Designing a Nanobody Against a KipI Family Protein

The target is a KipI family sensor histidine kinase inhibitor from Cocleimonas, possibly just one domain of it.

Target sequence: MKVVSVSENTVVVLFEQKISQQVAAQVLKLKQLIDAELADYVIDIVPSYASIHLSFNLRKINHQGFVDKLETITDIVLNAAEDDTHDGQQKLIEIPVYYGEEVGLDLHEMTESTGLSIEQIIQMHHQKTYRVFALGFSPGFAFLGSVDQPIAVPRKETPRLSVPKGSLGIAGEQTAIYPFDSPGGWNIIGRTPMNLVDYNQHPPCEFEVGDSIKFNPISKQAYLDLGGEF

Starting nanobody sequence: QVQLVESGGGLVQAGGSLRLSCAASGSISSLKHMGWYRQAPGKQRDFLAVINKNGFAAYADSVKGRFTISRDNAKNTAYLQMNSLKVEDTAVYYCAASLRSGSTYQYWGQGTQVTVSS

A model of the two together, with the target as the first chain:
Amino acid sequence: MKVVSVSENTVVVLFEQKISQQVAAQVLKLKQLIDAELADYVIDIVPSYASIHLSFNLRKINHQGFVDKLETITDIVLNAAEDDTHDGQQKLIEIPVYYGEEVGLDLHEMTESTGLSIEQIIQMHHQKTYRVFALGFSPGFAFLGSVDQPIAVPRKETPRLSVPKGSLGIAGEQTAIYPFDSPGGWNIIGRTPMNLVDYNQHPPCEFEVGDSIKFNPISKQAYLDLGGEF
Amino acid sequence: QVQLVESGGGLVQAGGSLRLSCAASGSISSLKHMGWYRQAPGKQRDFLAVINKNGFAAYADSVKGRFTISRDNAKNTAYLQMNSLKVEDTAVYYCAASLRSGSTYQYWGQGTQVTVSS
């Protein structure tokens, strides 16, 4: 676990760079400790599957002072006994996905890089139940794993300027749905008509670390009937 | 190259107090963090408190408000003041120290027994 300075008011905590339940639990635990012990200094805290991005208030603490406190907190997480709280709040979330080429923008390219048919790629993706390893920068962005090796293609070298809301992507052993229109470099294989974020709820997104996710393929007509767009 | 020696353990009645000490010796110029842990029989080792060179401290929720960690850098010694002790606080108490962040603690003491009687 390493604290990396990014700017005068920004640091990143890097964990072991792998998809694992242990790393995901460490990310969550560190976020909780920062919220409890350092909240007065923190402007923004953004966890990922194996990192936490932090910005802090230079009017309250200087860079080295924040790093010194943060490194004290990271030692708690790194030296913790393995947490056996498989927290009893694990749930199964089923997500409808249309895997048509109109929305699965990278399906054709993936046939070339994997040697699989579009049908084989889709079957391999949705037949598996995934686990939430981390929550992302955007509300409702959940990092899921693990994608089977034959379809575990790397990020695109050139990201798209706009990935449509609801787009389902693969990046290495990870899969996720984009909760909003955004730039992104994940290989896009489908789209959900489901709204992952509802600001009329608290919390606005139901995903929690440790949840199980299953993708249910739906027809084009079902996608449109549920309010899906192209 | 660093040795940690705990002291101040013993038998105490519930509601009582103890103060543990952890003296560091050897190549101590680079010690960064000092901490206290405990282990009851058949349990995993539990975090209690940690302190940096500047006196910033953090605590486990189970001991917050009852336990206080402090550090005397001139003596290279950490202390754990334990107040309002409960039977559940019965354990072997370990001191730990790190030379650098981002690693597991490199140094552990041999532990001191604390027994809280009802």
């Amino acid at each position: 676990m390493k604290v990396v300075s990014v700017s005068e008011n920004t640091v990143v905590v890097l964990f072991e760079q792998k998809i694992s339940q242990q790393v995901a639990a460490q990310v969550l635990k560190l976020k909780q400790l920062i919220d409890a012990e350092l909240a007065d200094y923190v402007i923004d805290i953004v966890p990922s599957y194996a990192s936490i991005h932090l910005s802090f208030n230079l009017r309250k603490i200087n860079h080295q002072g924040f790093v010194d406190k943060l490194e004290t907190i990271t030692d708690i997480v790194l030296n913790a006994a393995e947490d056996d709280t498989h927290d009893g709040q694990q749930k199964l979330i089923e997500i409808p996905v249309y895997y048509g080429e109109e929305v699965g923008l990278d399906l054709h390219e993936m046939t070339e890089s994997t040697g699989l048919s579009i049908e084989q790629i889709i079957q391999m993706h949705h037949q598996k139940t995934y686990r939430v390893f981390a929550l992302g920068f955007s509300p409702g962005f959940a990092f899921l794993g693990s994608v089977d090796q034959p379809i575990a293609v790397p990020r695109k070298e050139t990201p798209r300027l706009s990935v449509p809301k609801g787009s389902l992507g693969i990046a290495g052993e990870q899969t996720a749905i984009y909760p909003f229109d955004s730039p992104g470099g994940w290989n896009i294989i489908g789209r959900t008509p489901m709204n992952l974020v509802d600001y009329n709820q608290h919390p606005p997104c139901e995903f929690e670390v440790g949840d199980s996710i299953k993708f249910n393929p739906i027809s084009k007509q079902a996608y449109l009937d549920l309010g899906g767009e192209f | 190259q660093v040795q940690l020696v705990e002291s101040g353990g013993g038998l105490v009645q519930a509601g009582g107090s103890l103060r543990l000490s952890c003296a560091a010796s050897g190549s101590i110029s680079s010690l960064k963090h000092m901490g206290w842990y405990r282990q009851a029989p058949g349990k995993q080792r539990d975090f209690l408190a940690v302190i940096n060179k500047n006196g910033f401290a953090a605590y486990a929720d189970s001991v917050k408000g009852r336990f206080t960690i402090s550090r005397d850098n001139a003596k290279n010694t950490a202390y754990l003041q334990m107040n309002s002790l409960k039977v559940e606080d019965t354990a072997v108490y370990y001191c730990a120290a790190s030379l650098r962040s981002g690693s597991t603690y490199q140094y552990w003491g041999q532990g001191t027994q604390v027994t809280v009687s009802s």

Numbering runs sequentially along each chain, without an antibody scheme. The site is mostly helical, centred on the target's Asp68 to Asn79, with Glu37 and Leu38 alongside. It mixes acids such as Glu71 and Asp75 with the hydrophobic Ile73 and Ile76. The nanobody meets it with its binding loops, CDR1, CDR2 and CDR3, and part of its framework.

All structures and binding outcomes here are computed, not measured. Each mutant makes replacements in the parent sequence, meaning the best nanobody so far, which changes only when a mutant beats it.

Problem. In CDR3, Ser101 hydrogen bonds to target Glu71, and Thr104 grazes target Leu78 and Asn79. In CDR2, Tyr59 brushes target Glu37. With Tyr59 to Asn, Ser101 to Thr and Thr104 to Trp, is the predicted grip tighter?

Solution. Seemingly not; it loosens greatly. No reliable complex emerges, so contacts cannot tell us which replacement is responsible.

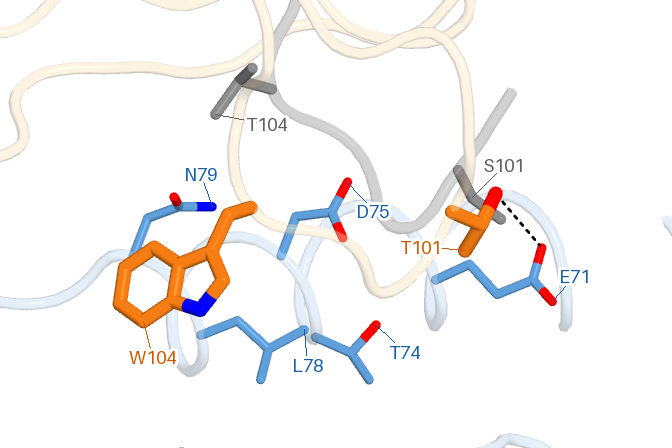
Ser101 to Thr and Thr104 to Trp, old side chains gray and new ones orange, with target Glu71, Leu78 and Asn79 in blue. These views use one predicted model apiece and draw its polar contacts as dashes; some don't hold up in repeat predictions, and the text doesn't count them.

Problem. His33 in CDR1 hydrogen bonds to target Thr72 and Asp75, and Asn52 in CDR2 bonds to the same threonine. Given His33 to Arg and Asn52 to Tyr, would the modelled binder hold more firmly?

Solution. No, far less firmly, and its placement becomes uncertain. The larger side chains may not fit against the helix.

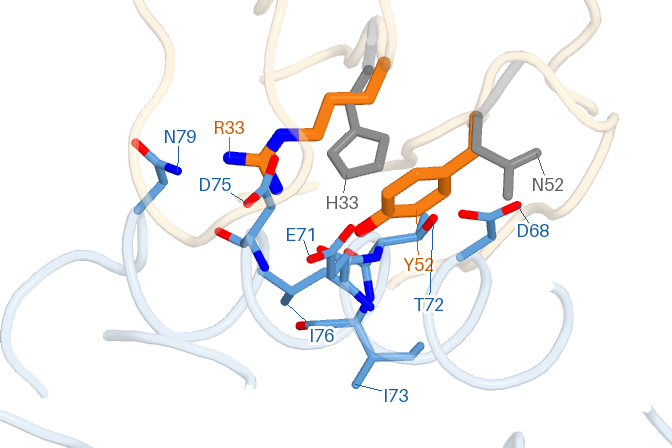
His33 to Arg and Asn52 to Tyr, overlaid on the parent pose, near target Thr72 and Asp75.

Problem. Asn52 bonds to target Thr72, and Ala57 in CDR2 skims target Glu37. Tyr105 in CDR3 rests on target Asp75 and Asn79, with a backbone hydrogen bond to the latter. Is the prediction for Asn52 to Gln, Ala57 to Ser and Tyr105 to Gln better, worse or a tie?

Solution. Much worse, with no dependable pose. Losing the ring or lengthening the amide could each contribute.

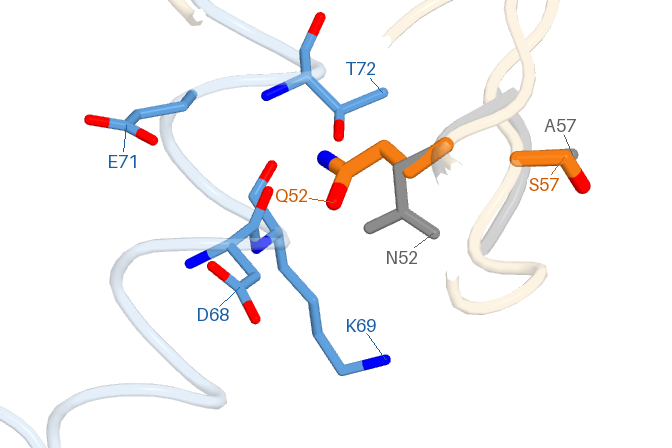
Asn52 to Gln and Ala57 to Ser, overlaid on the parent pose, near target Asp68 and Thr72.

Problem. Val50 in CDR2 lies against target Thr72 and Ile76. In CDR3, Ser98 hardly reaches target Asp75, and Ser101 bonds to target Glu71. What happens to predicted affinity with Val50 to Asn, Ser98 to Arg and Ser101 to Ala?

Solution. It falls. Asn50 bonds to the target's Thr72 backbone and Asp75, Arg98 forms a salt bridge with that aspartate, and Ala101 still touches target Glu71. But the binder shifts, and its His33 loses target Asp75. The new polar contacts probably fail to repay the disturbed packing.

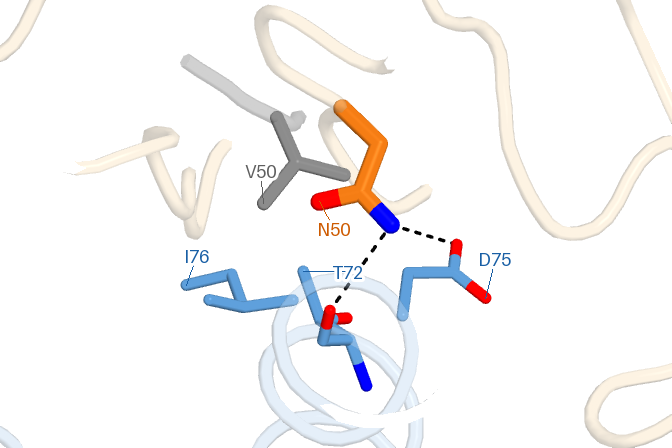
Val50 to Asn, with target Thr72, Asp75 and Ile76.

Problem. Ala58 in CDR2 sits against target Glu37, and Ser101 against target Glu71. Does the mutant with Ala58 to Met and Ser101 to Arg retain less predicted affinity than the parent sequence?

Solution. Yes, far less, and no convincing complex forms. Arginine beside an acid sounds attractive, but either long side chain may be hard to accommodate.

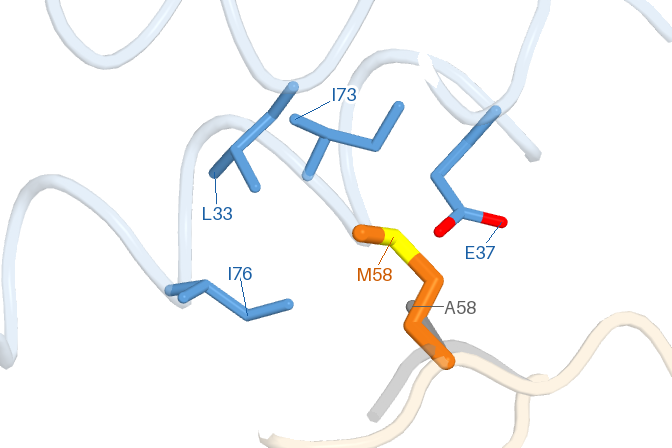
Ala58 to Met, with target Leu33, Glu37, Ile73 and Ile76.

Problem. Gly102 in CDR3 only grazes target Met1, Asp75 and Leu78. Does Gly102 to Leu tighten the modelled grip?

Solution. Seemingly yes, and this becomes the parent sequence. Leucine nestles against the target's Met1, Lys2, Val3, Glu71 and Thr74, probably filling space between the N-terminal segment and the helix. Elsewhere, framework Gln44 gains a hydrogen bond to target Asp83, while binder Lys32 loses its salt bridge to target Glu71 and His33 its bond to target Thr72.

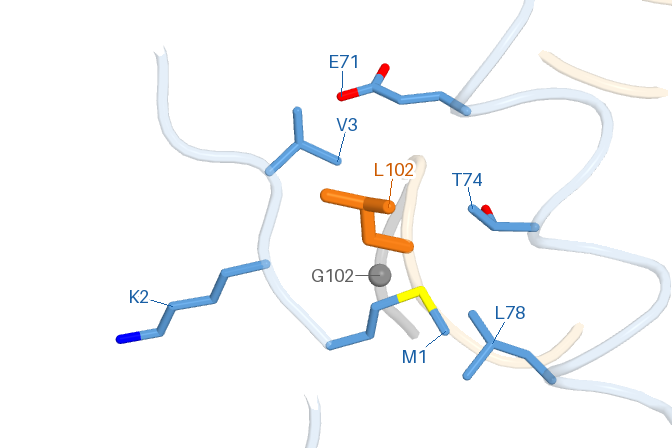
Gly102 to Leu, with target Met1, Lys2, Val3, Glu71 and Thr74.

Problem. His33 now leans on target Glu71 and Thr72 and bonds to target Asp75, while Ala58 meets target Glu37. With His33 to Asp and Ala58 to Val, would the predicted hold be firmer?

Solution. Yes, firmer, and both are carried forward. Asp33 hydrogen bonds to target Thr72, though close to the like charge of target Asp75. Val58 keeps target Glu37 and also reaches Ile76. That hydrophobic contact may outweigh the repulsion, but we cannot credit either replacement alone.

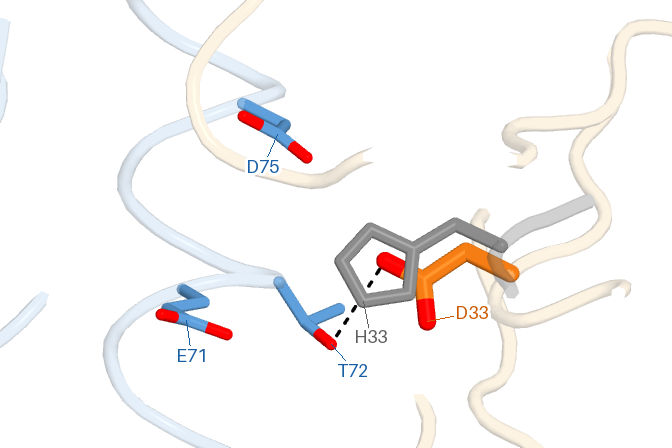
His33 to Asp, with target Glu71, Thr72 and Asp75.

Problem. Phe56 in CDR2 lies among target Leu38, Lys69, Thr72 and Ile73. Ser103 in CDR3 makes a backbone hydrogen bond to target Asp75. Label the prediction for Phe56 to Trp with Ser103 to Phe: better, worse or tie?

Solution. Worse by far, leaving no trustworthy pose. Added bulk at either position could be the cause.

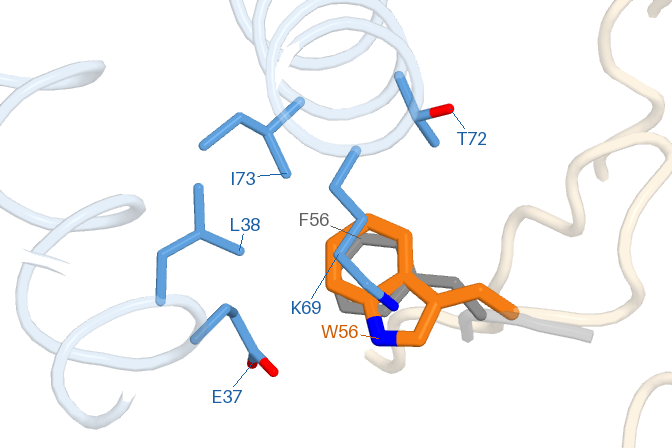
Phe56 to Trp, with target Leu38, Lys69, Thr72 and Ile73.

Problem. Phe56 occupies that same patch, and Tyr105 covers target Asp75 and Asn79. What happens to computed affinity when Phe56 to Trp comes with Tyr105 to Phe?

Solution. It falls steeply. The binder shifts, neither new ring keeps a stable contact, and Leu102 loses target Glu71, Thr74 and Asp75. A local misfit apparently spreads across the interface.

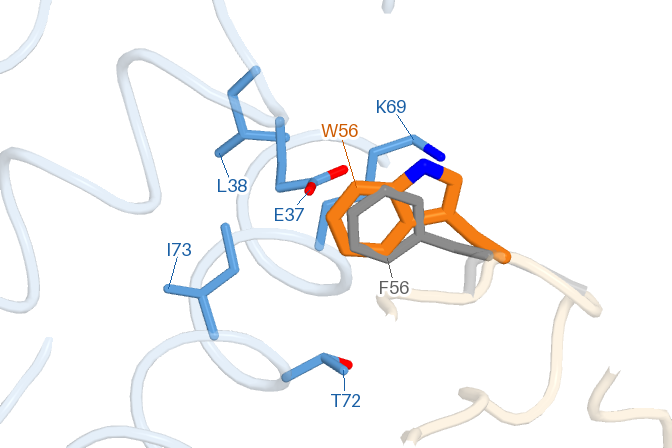
Phe56 to Trp, beside target Glu37, Leu38 and Ile73.

Problem. Ser103 and Tyr105 make backbone bonds to target Asp75 and Asn79 respectively, while Thr104 skims target Leu78. Do Ser103 to Pro, Thr104 to Val and Tyr105 to Pro leave less predicted affinity?

Solution. Yes, much less, with no settled placement. Proline restricts the backbone and lacks an amide hydrogen, so it plausibly disrupts this loop's shape and bonding.

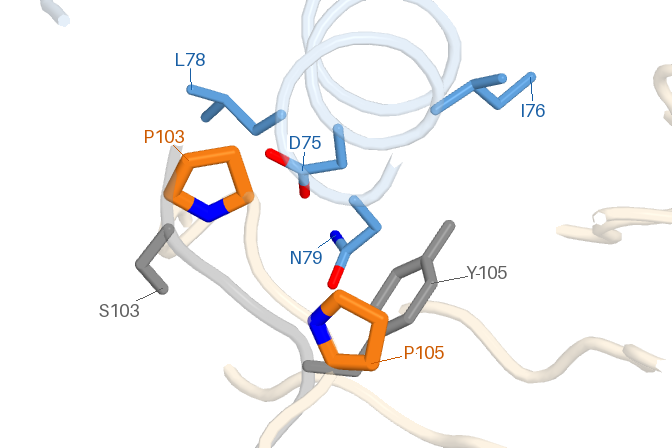
Ser103 to Pro and Tyr105 to Pro, overlaid on the parent pose, near target Asp75 and Asn79.

Problem. Ser103 bonds to target Asp75 through its backbone. Does Ser103 to Leu alone give a tighter modelled grip?

Solution. Seemingly not; it loosens drastically. There is no reliable pose to explain why, though a small polar residue may support the loop's shape.

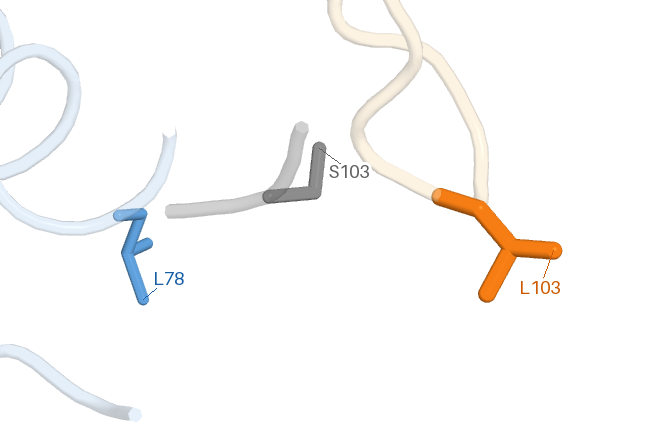
Ser103 to Leu, overlaid on the parent pose, near target Leu78.

Problem. Phe56 spans target Leu38, Lys69, Thr72 and Ile73. With Phe56 to Val, would the binder be expected to hold more firmly?

Solution. No, far less firmly, and its position is unresolved. Valine is hydrophobic too, but probably too short to cover this patch.

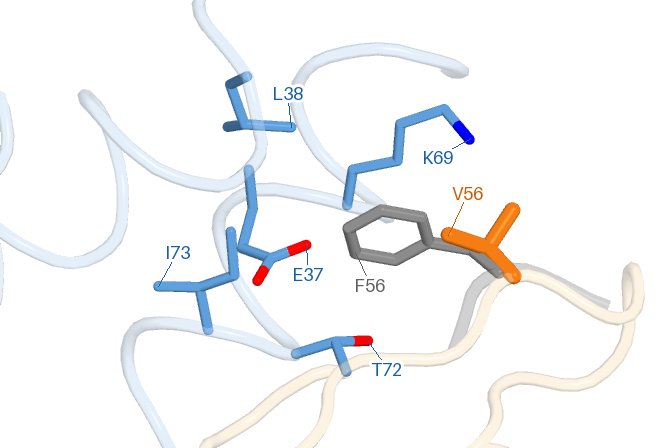
Phe56 to Val, overlaid on the parent pose, near target Leu38, Lys69 and Ile73.

Problem. Asp33 bonds to target Thr72 while sitting near the negative target Asp75. Is Asp33 to Leu predicted to be better, worse or a tie?

Solution. Much worse. Leucine touches both residues, and binder Asn52 and Asn54 gain hydrogen bonds, but position 33 loses its own and Tyr105 slips off target Asp75. Keeping a polar partner here seems to matter more than removing the repulsion.

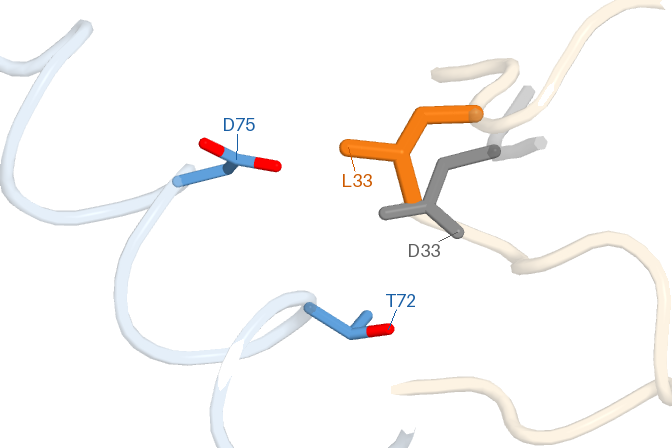
Asp33 to Leu, with target Thr72 and Asp75.

Problem. Return to Phe56, on the patch around target Leu38 and Ile73. What happens to predicted affinity with Phe56 to Trp alone?

Solution. It drops sharply. Tryptophan keeps the same neighbours and adds target Glu37, so the contacts do not explain the loss. Since valine also fails, the patch may demand phenylalanine's size and shape.

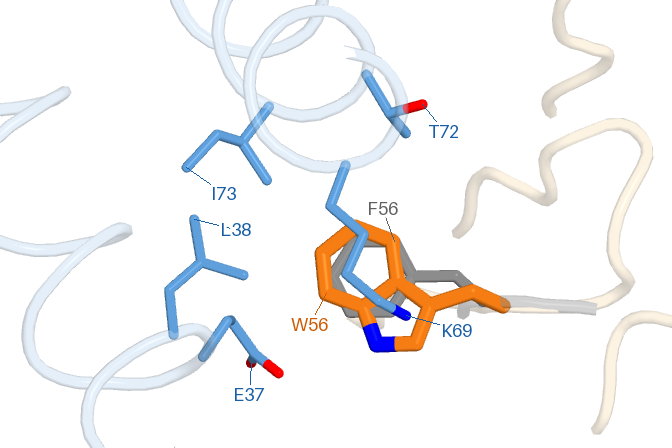
Phe56 to Trp, with target Glu37, Leu38, Lys69, Thr72 and Ile73.

Problem. Val50 contacts target Thr72 and Ile76, Arg100 in CDR3 brushes target Asp75, and Ser101 bonds to target Glu71. With Val50 to Ile, Arg100 to Ser and Ser101 to Ile, is less computed affinity retained?

Solution. Yes, far less, and no clear pose survives. The isoleucines may crowd the helix, or a positive charge may be missed on this acidic surface.

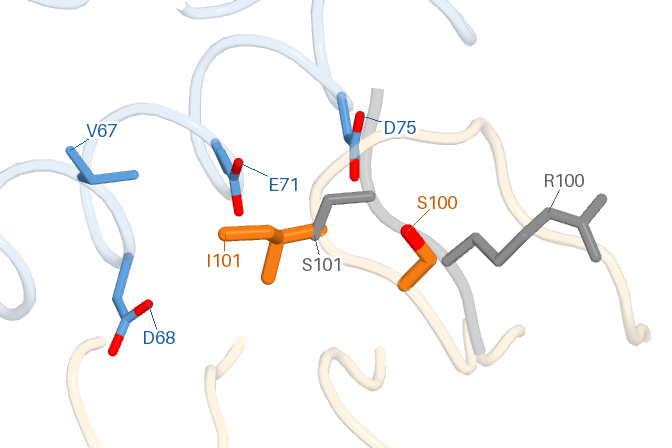
Ser101 to Ile and Arg100 to Ser, overlaid on the parent pose, near target Asp68, Glu71 and Asp75.

Problem. Asp33 bonds to target Thr72, Ser101 bonds to target Glu71, and Thr104 grazes target Leu78 and Asn79. Do Asp33 to Ser, Ser101 to Ala and Thr104 to Pro tighten the predicted grip?

Solution. Seemingly yes, and all three enter the parent sequence. Ser33 hydrogen bonds to target Asp75, Ala101 rests on target Glu71, Pro104 stays peripheral, and Asn52 regains a bond to target Thr72. Trading repulsion for a hydrogen bond is a plausible reason, although the replacements are not tested separately.

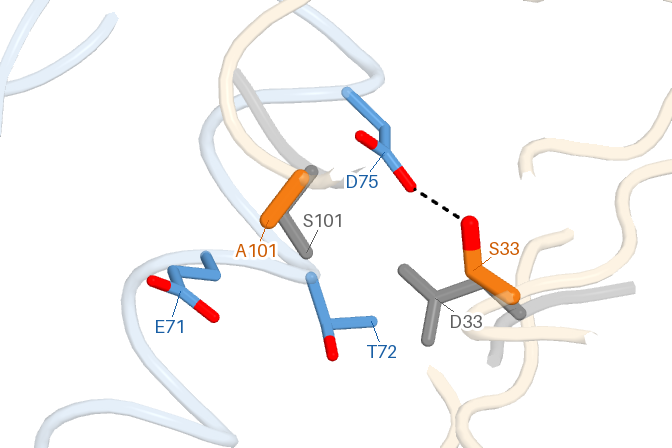
Asp33 to Ser and Ser101 to Ala, with target Glu71, Thr72 and Asp75.

Problem. Ser33 bonds to target Asp75, Phe56 covers the target's Leu38 patch, and Tyr105 lies on target Asp75 and Asn79. Given Ser33 to Asn, Phe56 to Trp and Tyr105 to Arg, would the modelled hold be firmer?

Solution. No, much weaker. Asn33 bonds to the target's Asp75 and Glu71 backbone, and Trp56 stays on its patch, but Arg105 finds no lasting partner and Leu102 loses target Met1 and Lys2. Tryptophan is already suspect, and losing the tyrosine may add to the cost.

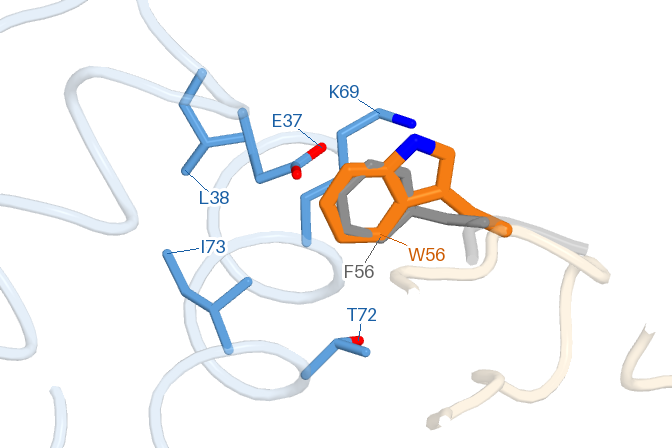
Phe56 to Trp, among target Leu38, Lys69, Thr72 and Ile73.

The best design overall carries His33 to Ser, Ala58 to Val, Ser101 to Ala, Gly102 to Leu and Thr104 to Pro. It is predicted to bind far better than the start, with a confidently modelled interface.

Final sequence: QVQLVESGGGLVQAGGSLRLSCAASGSISSLKSMGWYRQAPGKQRDFLAVINKNGFAVYADSVKGRFTISRDNAKNTAYLQMNSLKVEDTAVYYCAASLRALSPYQYWGQGTQVTVSS

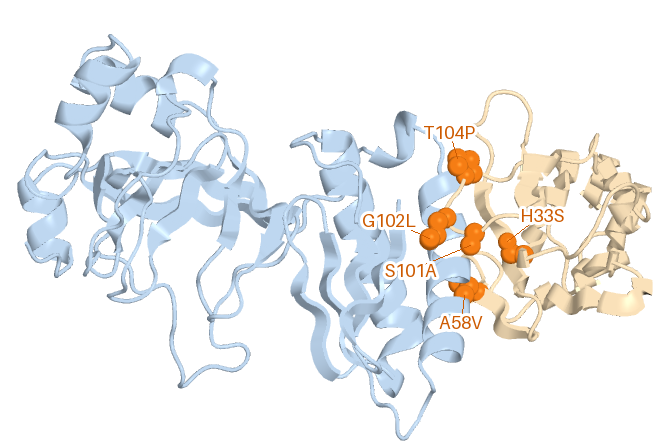
The final complex, target pale blue and binder pale orange, with side chains that differ from the start as orange spheres.

What, then, does this target want? The predictions favor a hydrophobic centre, with binder Phe56 on the target's Leu38 and Ile73, and binder Phe47, Val50 and Val58 around target Ile76. They favor leucine at binder position 102 against the target's N-terminal segment, the one gain traced to a single replacement. Around these, they favor compact hydrogen bonding residues, with binder Ser33, Asn52 and Asn54 meeting target Asp75, Thr72 and Asp68 respectively. Binder positions 101 and 103 stay small, Tyr105 lies over target Asp75 and Asn79, and Lys64 pairs with target Glu37.

In the binder, the predictions disfavor tryptophan or valine at 56 and leucine at 33 or 103. Enlarging 52 or 101, or replacing Val50 or Tyr105, also looks risky, though that evidence comes only from combined replacements.